Q: The target is an ester cyclase from a Caldilineaceae bacterium.

Target sequence: MSTGLKANILRFIDEIWYKGNLAALDEFCTPAVIRHQPPYPTITGLDAFRANIADTRAIWPDIKMTVEEFIITDDIVVMRGFWSGTHTEPLRWTNLPPTGKQVKVPLCEVMHMVDGKIAELFGYYDNLGMLRQLGLG

Starting minibinder sequence: SEAERKVEKAFRHYRGKVRRLLRKARETGDPKERDYLAKVANAHFVVFLMVVVEELPDEEAQRRLERYIEEFKKLVAEYGFELNESSYAFFRGS

The two are predicted to dock like this:
């Protein structure tokens, strides 16, 4: 049921992204989970995804996701909104030294679900807008 | 095309930023400032590579990446620096 999938994704955000309970990632994602976030390399499997989340939380320890809209089918969840955070560690990919600046970045995530778990994520973020907010424009 | 013009405009912009930062890095007597400026210059270079892969079709972007990486290698060498291969390696085949 669509309300069940929304609740699962909200719990995923809270437990994994907010609380950092990364050991529990397998409760929310399939073992072969795939994350796409162009132009960055595709991430495959729980271990790689867990490491990616850990690195992201280190750079943005106060990361917050504000979902403005959910669109839910039988097996697809789309969320649209923003993420925000403060830049406190060298930025992934660019290696920009910590700026201490806060960013607010539009996001859209498309999640394909299997048996209530995330099997594949397609993340679309205003990456260049984020980099501009950090002084790289 | 419009995408190609946008990428070329971005190339001139980021090349100018990188050149100015590296000139300052070469002129400073402070090793920490030199290191900081080089890192900021590298970050601008990486942002330009992101523009290339976001604006152009995948096959064309991959061909263009190699040419632009060579252009920036020449630029940083002019100022006595070397590009960190890890800065651009992940764009290859992404």
């Amino acid at each position: 049921m669509s309300t069940g999938l929304k609740a699962n994704i909200l719990r995923f955000i809270d437990e994994i992204w907010y609380k950092g309970n990364l050991a529990a990632l397998d409760e929310f994602c399939t073992p072969a989970v795939i994350r796409h976030q162009p132009p960055y390399p595709t991430i495959t499997g729980l271990d790689a995804f867990r490491a990616n989340i850990a690195d992201t939380r280190a750079i943005w320890p106060d990361i917050k996701m504000t979902v403005e809209e959910f669109i839910i089918t039988d097996d697809i969840v789309v969320m649209r909104g923003f993420w925000s955070g403060t830049h406190t560690e060298p930025l992934r990919w660019t290696n920009l030294p910590p700026t201490g600046k806060q960013v607010k970045v539009p996001l859209c995530e498309v999640m394909h679900m299997v048996d209530g778990k995330i099997a594949e994520l397609f993340g679309y973020y205003d990456n260049l807008g984020m980099l501009r907010q950090l002084g790289l424009g | 095309s419009e995408a190609e013009r946008k990428v070329e405009k971005a190339f001139r912009h980021y090349r100018g930023k990188v050149r100015r930062l590296l000139r300052k890095a070469r002129e400073t007597g402070d090793p920490k400032e030199r290191d900081y400026l080089a890192k900021v210059a590298n970050a601008h270079f990486v942002v330009f590579l992101m523009v290339v892969v976001e604006e152009l079709p995948d096959e064309e972007a991959q061909r263009r990446l190699e040419r632009y990486i060579e252009e920036f290698k020449k630029l940083v060498a002019e100022y006595g620096f070397e590009l960190n291969e890890s800065s651009y390696a992940f764009f290859r085949g992404s």

A: All structures and outcomes discussed here are computed predictions, untested by experiment.

Q: The first variant makes the replacements K39F and A43P. Binder Lys39 rests on target Pro97, and Ala43 on target Leu96 and Leu136. Is it predicted to enhance affinity, reduce it, or be neutral?

A: To reduce it sharply. No reliable bound arrangement emerges. Proline may disrupt the binder's second helix, though its effect cannot be separated from that of K39F.

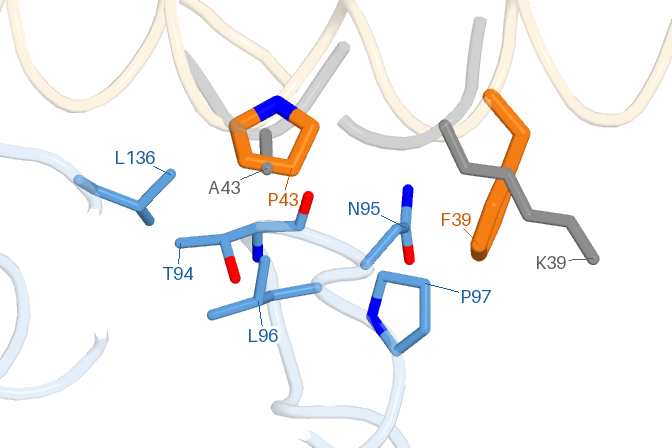
A43P and K39F near target Leu96, Pro97 and Leu136, with old side chains gray, new ones orange and target residues blue. Here and below, any dashes link polar atoms that lie close in one sampled model; the discussion ignores those that don't recur across predictions.

Q: Does K39L with A43G, at those same contact sites, lose affinity?

A: Yes, much of the predicted affinity is lost, and the binder's placement is again uncertain. Glycine removes alanine's methyl group and may loosen the helix. The starting design remains the template, the best so far on which each variant is built.

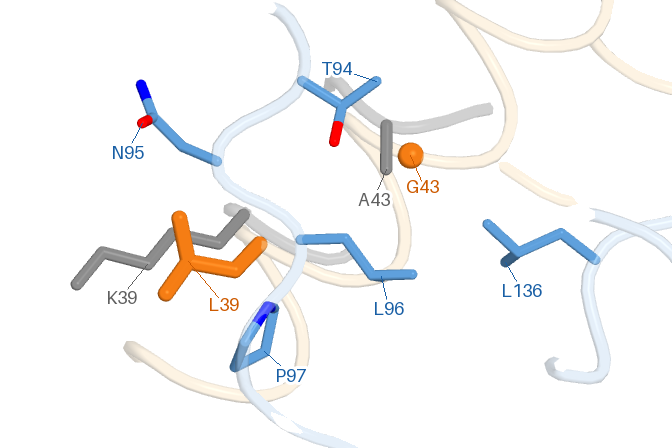
A43G and K39L near target Leu96, Pro97 and Leu136.

Q: Binder Val46 touches target Thr94, and Val47 meets target Leu131 and Leu136. I'm curious whether V46L with V47L holds the target more firmly.

A: No, far less firmly in the prediction, with no dependable docking. Leucine is longer than valine, so these sites may lack room for it.

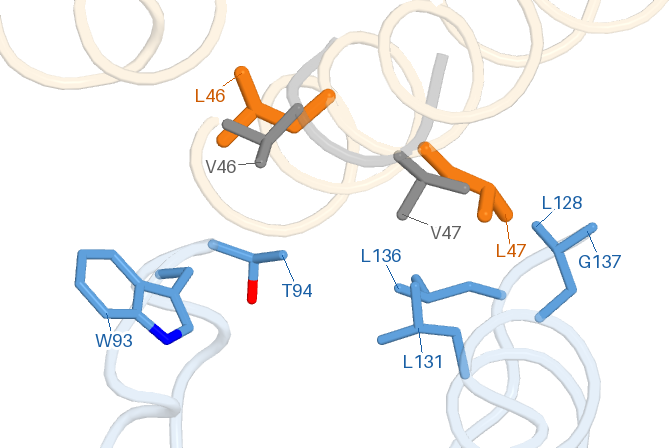
V46L and V47L beside target Thr94, Leu131 and Leu136.

Q: How would you classify L21I with S87A? Neither original residue keeps steady contact with the target.

A: As affinity-reducing, by prediction. The new side chains make no lasting contact either, so the interface does not explain the decline.

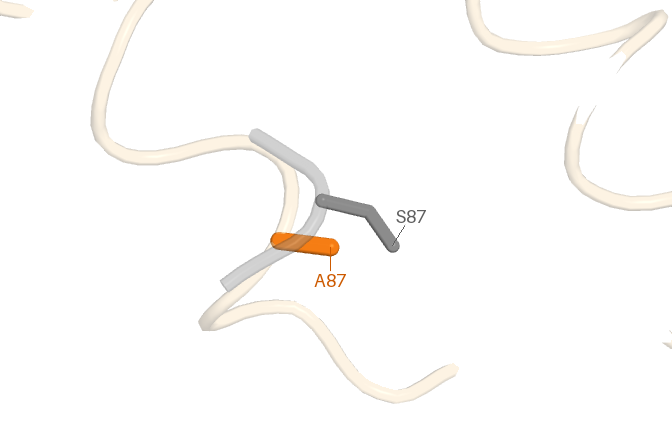
S87A, with no target residue near enough to draw.

Q: Binder Ala43 and Val47 cover target Leu96, Leu131 and Leu136, while Val53 grazes target Pro39. Does combining A43Q, V47L and V53L cost affinity?

A: Yes, the predicted loss is large, and no trustworthy complex forms. Every replacement adds bulk, and polar glutamine may sit poorly against the target's leucines.

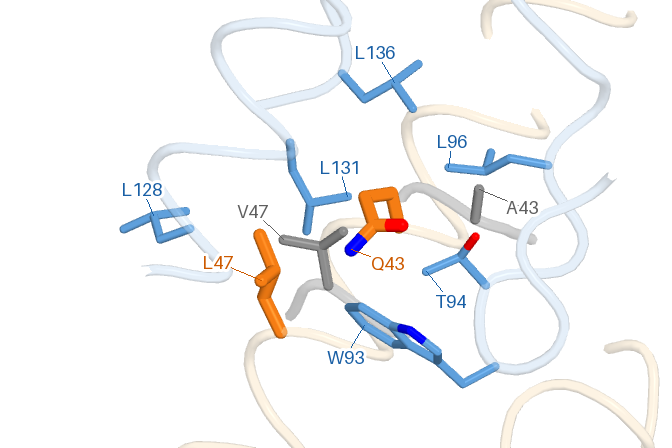
A43Q and V47L near target Leu96, Leu131 and Leu136.

Q: Binder His44 lies against target Leu136, while binder Tyr68 has no regular partner on the target. Does H44L with Y68F tighten binding?

A: No, modelled binding is weaker. Leu44 still meets target Leu136, but binder His13 loses its hydrogen bond to the backbone of target Gly137. His44 may help position its neighbours in a way a purely greasy side chain cannot.

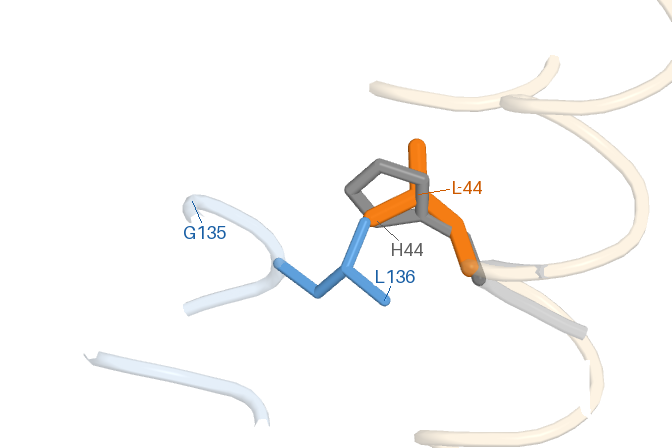
H44L beside target Gly135 and Leu136.

Q: V7A with H44A changes that histidine again, along with a valine lacking steady target contact. Enhancing, reducing or neutral?

A: Predicted to be affinity-reducing. Ala7 stays off the interface, and Ala44 only brushes target Leu136, probably being too short to cover it.

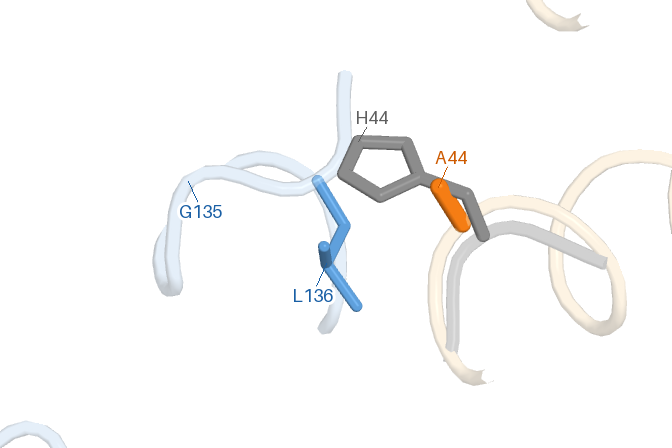
H44A beside target Gly135 and Leu136.

Q: Binder Tyr14 hydrogen-bonds to the backbone of target Leu136, and Phe90 sits against target Tyr40, Pro41 and Trp93. Does Y14N with F90L lose affinity?

A: Yes, computed affinity falls. Leu90 keeps the same partners, but Asn14 merely skims target Gly137, and binder Lys17 loses its hydrogen bond to that residue's backbone. Asparagine likely lacks the reach to secure the target's tail.

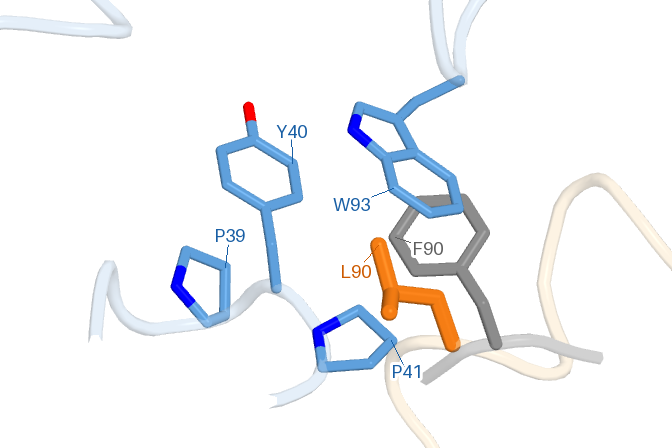
F90L with target Tyr40, Pro41 and Trp93.

Q: Binder Met50 contacts target Tyr40, Leu128 and Leu131, whereas Lys32 has no stable target contact. Does K32E with M50F bind more firmly than the template?

A: Yes, more firmly, as modelled, and this becomes the template. Phe50 keeps methionine's partners and adds target Pro39 and Asn127, and binder Phe90 now reaches Pro39 too. The broad, rigid ring plausibly fills this largely hydrophobic patch better. Glu32 stays off the interface, although a contribution from it cannot be excluded.

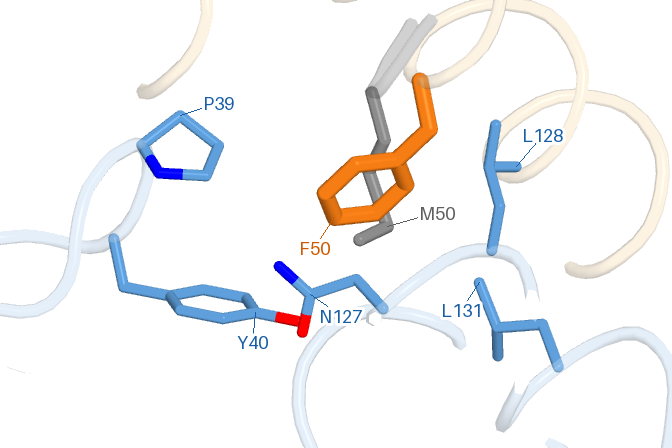
M50F among target Pro39, Tyr40, Asn127, Leu128 and Leu131.

Q: In this template, Ser87 grazes target Trp93 and Phe91 rests on target Pro39. How does S87Y with F91K classify?

A: Strongly affinity-reducing, by prediction. Tyr87 still only grazes Trp93, and Lys91 has no steady contact. Binder Phe50 loses target Asn127 and Leu128, and binder Asn42 loses a hydrogen bond to the backbone of target Thr94. Removing the ring at 91 may let the binder shift.

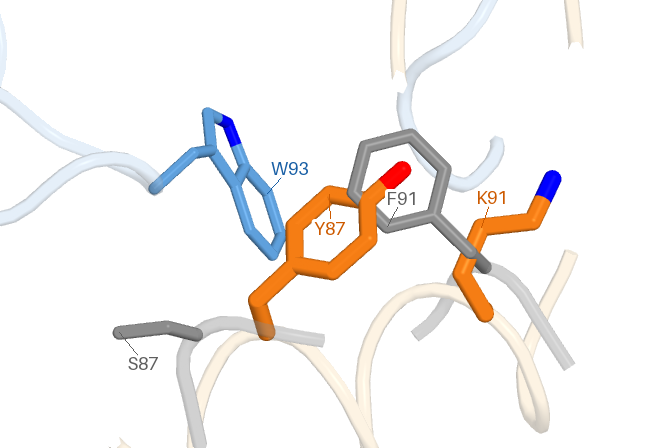
F91K and S87Y with target Trp93, the old binder overlaid on the new pose.

Q: V47P, F50H and F91M replace the valine on target Leu131 and Leu136 and both of those phenylalanines on target Pro39. Is affinity lost?

A: Yes, predicted affinity drops. Pro47 keeps valine's partners, but Met91 hardly reaches Pro39. His50 hydrogen-bonds to target Tyr40 while leaving target Leu128 and Leu131, and binder Ser87 gains hydrogen bonds to target Thr94 and Asn95. The new polar contacts apparently cannot repay the lost hydrophobic packing.

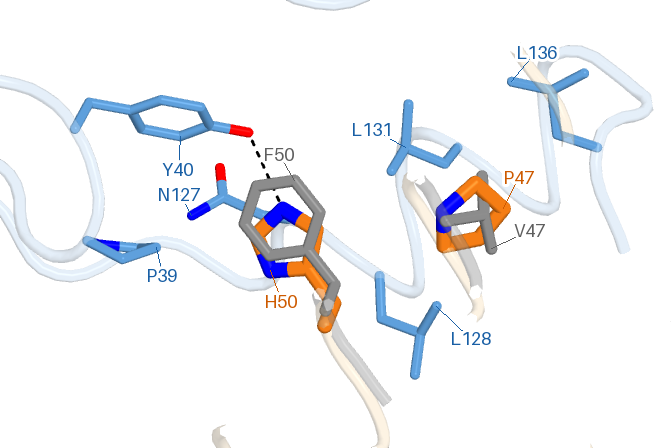
F50H and V47P near target Tyr40, Leu128, Leu131 and Leu136.

Q: Binder His13 bonds to the backbone of target Gly137, Tyr36 touches target Pro97, and Phe90 spans target Pro39, Tyr40, Pro41 and Trp93. Do H13N, Y36V and F90V give a firmer hold?

A: No, a far weaker one is expected. Val36 retains Pro97, but Val90 keeps only Pro41 and Trp93. Asn13 disengages, and binder Tyr14 loses its bond to target Leu136. Shorter side chains seem to loosen separate parts of the interface at once.

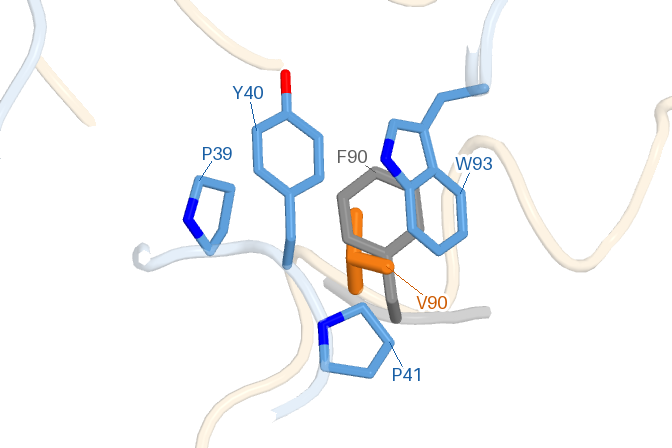
F90V with target Pro39, Tyr40, Pro41 and Trp93.

Q: Binder Glu54 leans on target Leu128, and Phe91 on target Pro39. Which class fits E54L with F91V?

A: Affinity-reducing, by a large predicted margin. The binder cannot be placed with confidence, so no contacts show which replacement matters more.

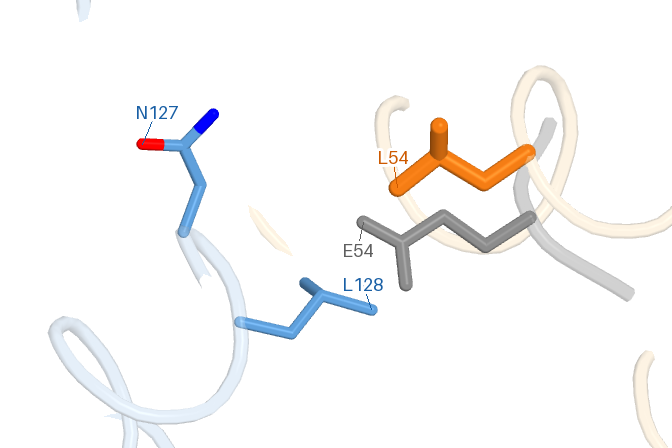
E54L near target Asn127 and Leu128.

Q: Binder Lys39, His44 and Glu54 touch target Pro97, Leu136 and Leu128, respectively. Does the variant with K39M, H44N and E54D lose affinity?

A: Yes, heavily, in the model. Met39 and Asp54 keep their partners, but Asn44 scarcely meets Leu136. Despite some new packing elsewhere, binder Phe50 loses target Asn127, Leu128 and Leu131, suggesting that the second helix sits differently.

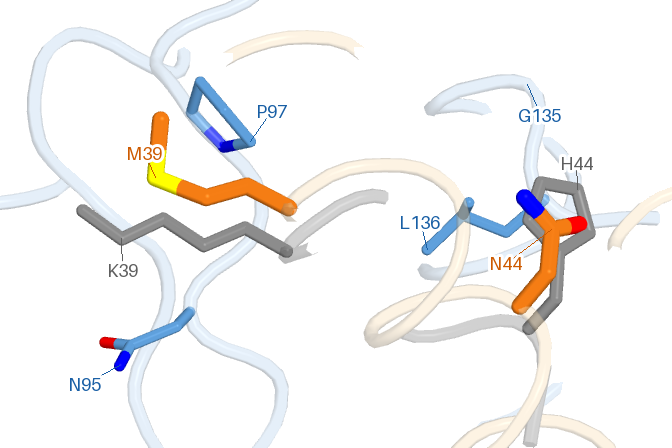
K39M and H44N near target Pro97 and Leu136.

Q: Binder Lys17 bonds to target Gly137, Val46 meets target Thr94, and Val47 meets target Leu131 and Leu136. I wonder whether K17E, V46N and V47Y strengthen binding.

A: No, they are predicted to weaken it. Asn46 retains Thr94, and Tyr47 reaches further, even hydrogen-bonding to target Arg132. However, Glu17 lets go of Gly137, perhaps repelled by the carboxylate ending the target chain, and binder Asn42 loses its bond to Thr94.

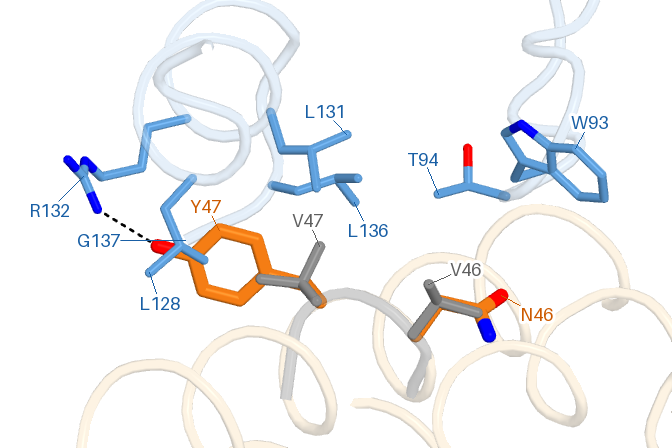
V47Y and V46N near target Thr94, Leu131, Arg132 and Leu136.

Q: Binder Val47 and Val51 lie on the target's leucines, and Phe90 on its patch around Tyr40. How would you classify V47I, V51I and F90V together?

A: As greatly reducing computed affinity. The isoleucines keep the valines' contacts, with Ile47 adding target Leu128, while Val90 loses target Pro39. Losing the ring, crowding the leucines, or both could be responsible.

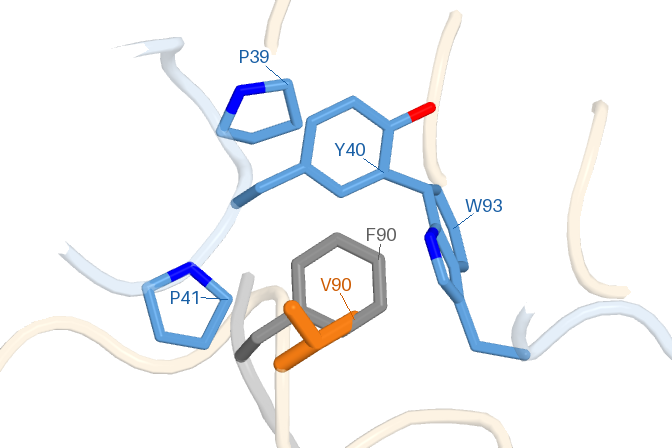
F90V beside target Pro39, Tyr40, Pro41 and Trp93.

Q: F90P with F91H replaces the adjacent rings that share target Pro39. Does affinity suffer?

A: Yes, a steep loss is predicted. Pro90 only skims target Pro39 and Trp93, His91 holds no steady contact, and binder Phe50 loses target Pro39 and Asn127. Proline offers less surface and may also distort the fourth helix.

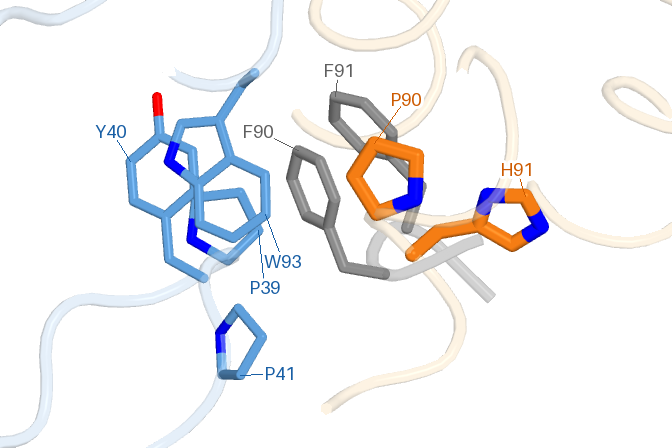
F90P and F91H near target Pro39, Tyr40, Pro41 and Trp93.

Q: Binder Leu49 has no persistent target contact, while Phe50 bridges the target's Tyr40 loop and Leu128 helix. Does L49A with F50M bind more tightly?

A: No, less tightly, according to the prediction. Met50 keeps most of the ring's partners, but both it and binder Phe90 lose target Pro39. That fits a preference for phenylalanine at 50, though L49A could also weaken the binder's own packing.

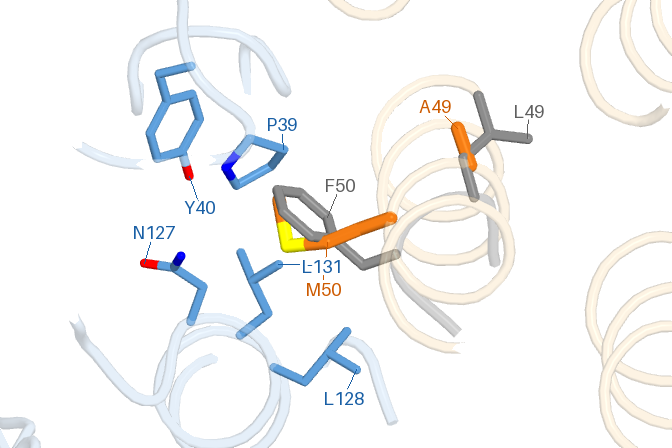
F50M and L49A with target Pro39, Tyr40, Leu128 and Leu131.

Q: Binder Val47 contacts target Leu131 and Leu136, while binder loop residues Arg92 and Gly93 have no steady target partners. Is the variant with V47A, R92L and G93R enhancing, reducing or neutral?

A: Predicted to be affinity-enhancing, so it becomes the template. Ala47 lightly touches target Leu128, Leu131 and Leu136, and the new loop residues stay off the interface. Binder His13 gains packing against target Gly137, although binder Glu54 approaches the like-charged target Asp126. A smaller residue at 47 may let the helix settle better, but its effect is not isolated from the loop replacements.

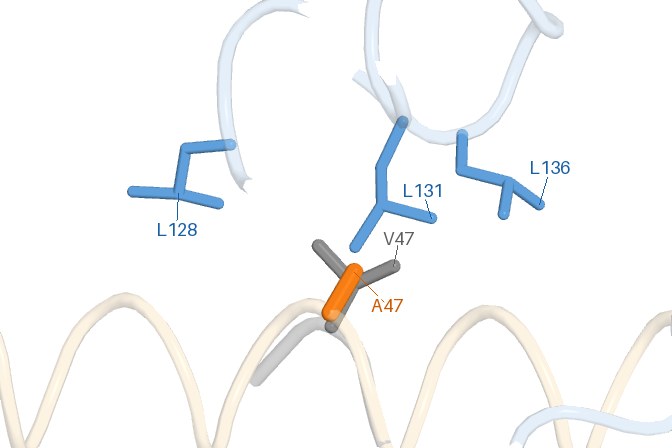
V47A beside target Leu128, Leu131 and Leu136.

Q: Which design is best overall?

A: That last template, carrying K32E, V47A, M50F, R92L and G93R. It is predicted to bind far better than the start, and its interface is modelled with confidence.

Final sequence: SEAERKVEKAFRHYRGKVRRLLRKARETGDPEERDYLAKVANAHFVAFLFVVVEELPDEEAQRRLERYIEEFKKLVAEYGFELNESSYAFFLRS

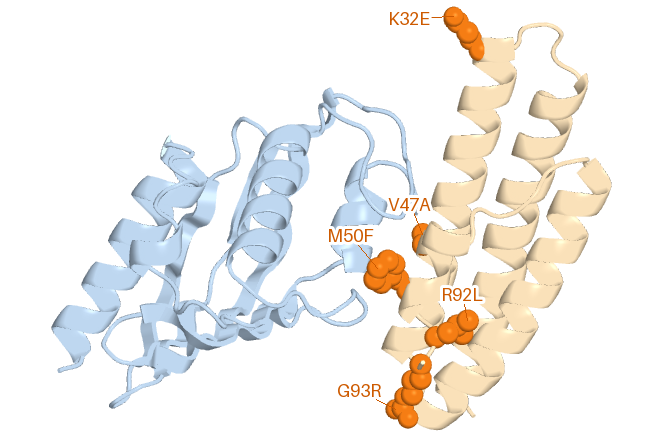
The whole final complex, with the target pale blue, the binder pale orange and side chains that differ from the start as orange spheres.

Q: What does this target want from a binder?

A: The predictions favor phenylalanine at binder positions 50, 90 and 91. Together these rings cover target Pro39, Tyr40, Pro41 and Trp93, with Phe50 extending to target Asn127, Leu128 and Leu131. Along the second helix, they favor compact residues, Ala43, Val46, Ala47 and Val51, against the target's leucines and Thr94. Binder His44 covers target Leu136, and binder Tyr36 and Lys39 lie on target Pro97.

The favored polar contacts go to the target's backbone: binder His13, Tyr14 and Lys17 hold its tail at Leu136 and Gly137, while binder Asn42 and Ser87 hold its loop at Thr94 and Trp93.

Because replacements always come in groups, each preference is an inference. With that caveat, the predictions argue against proline or glycine in the contacting helices, extra bulk at 43 and 47, smaller or polar substitutes for the phenylalanines, and shortening or reversing the charge of the side chains that hold the target's tail.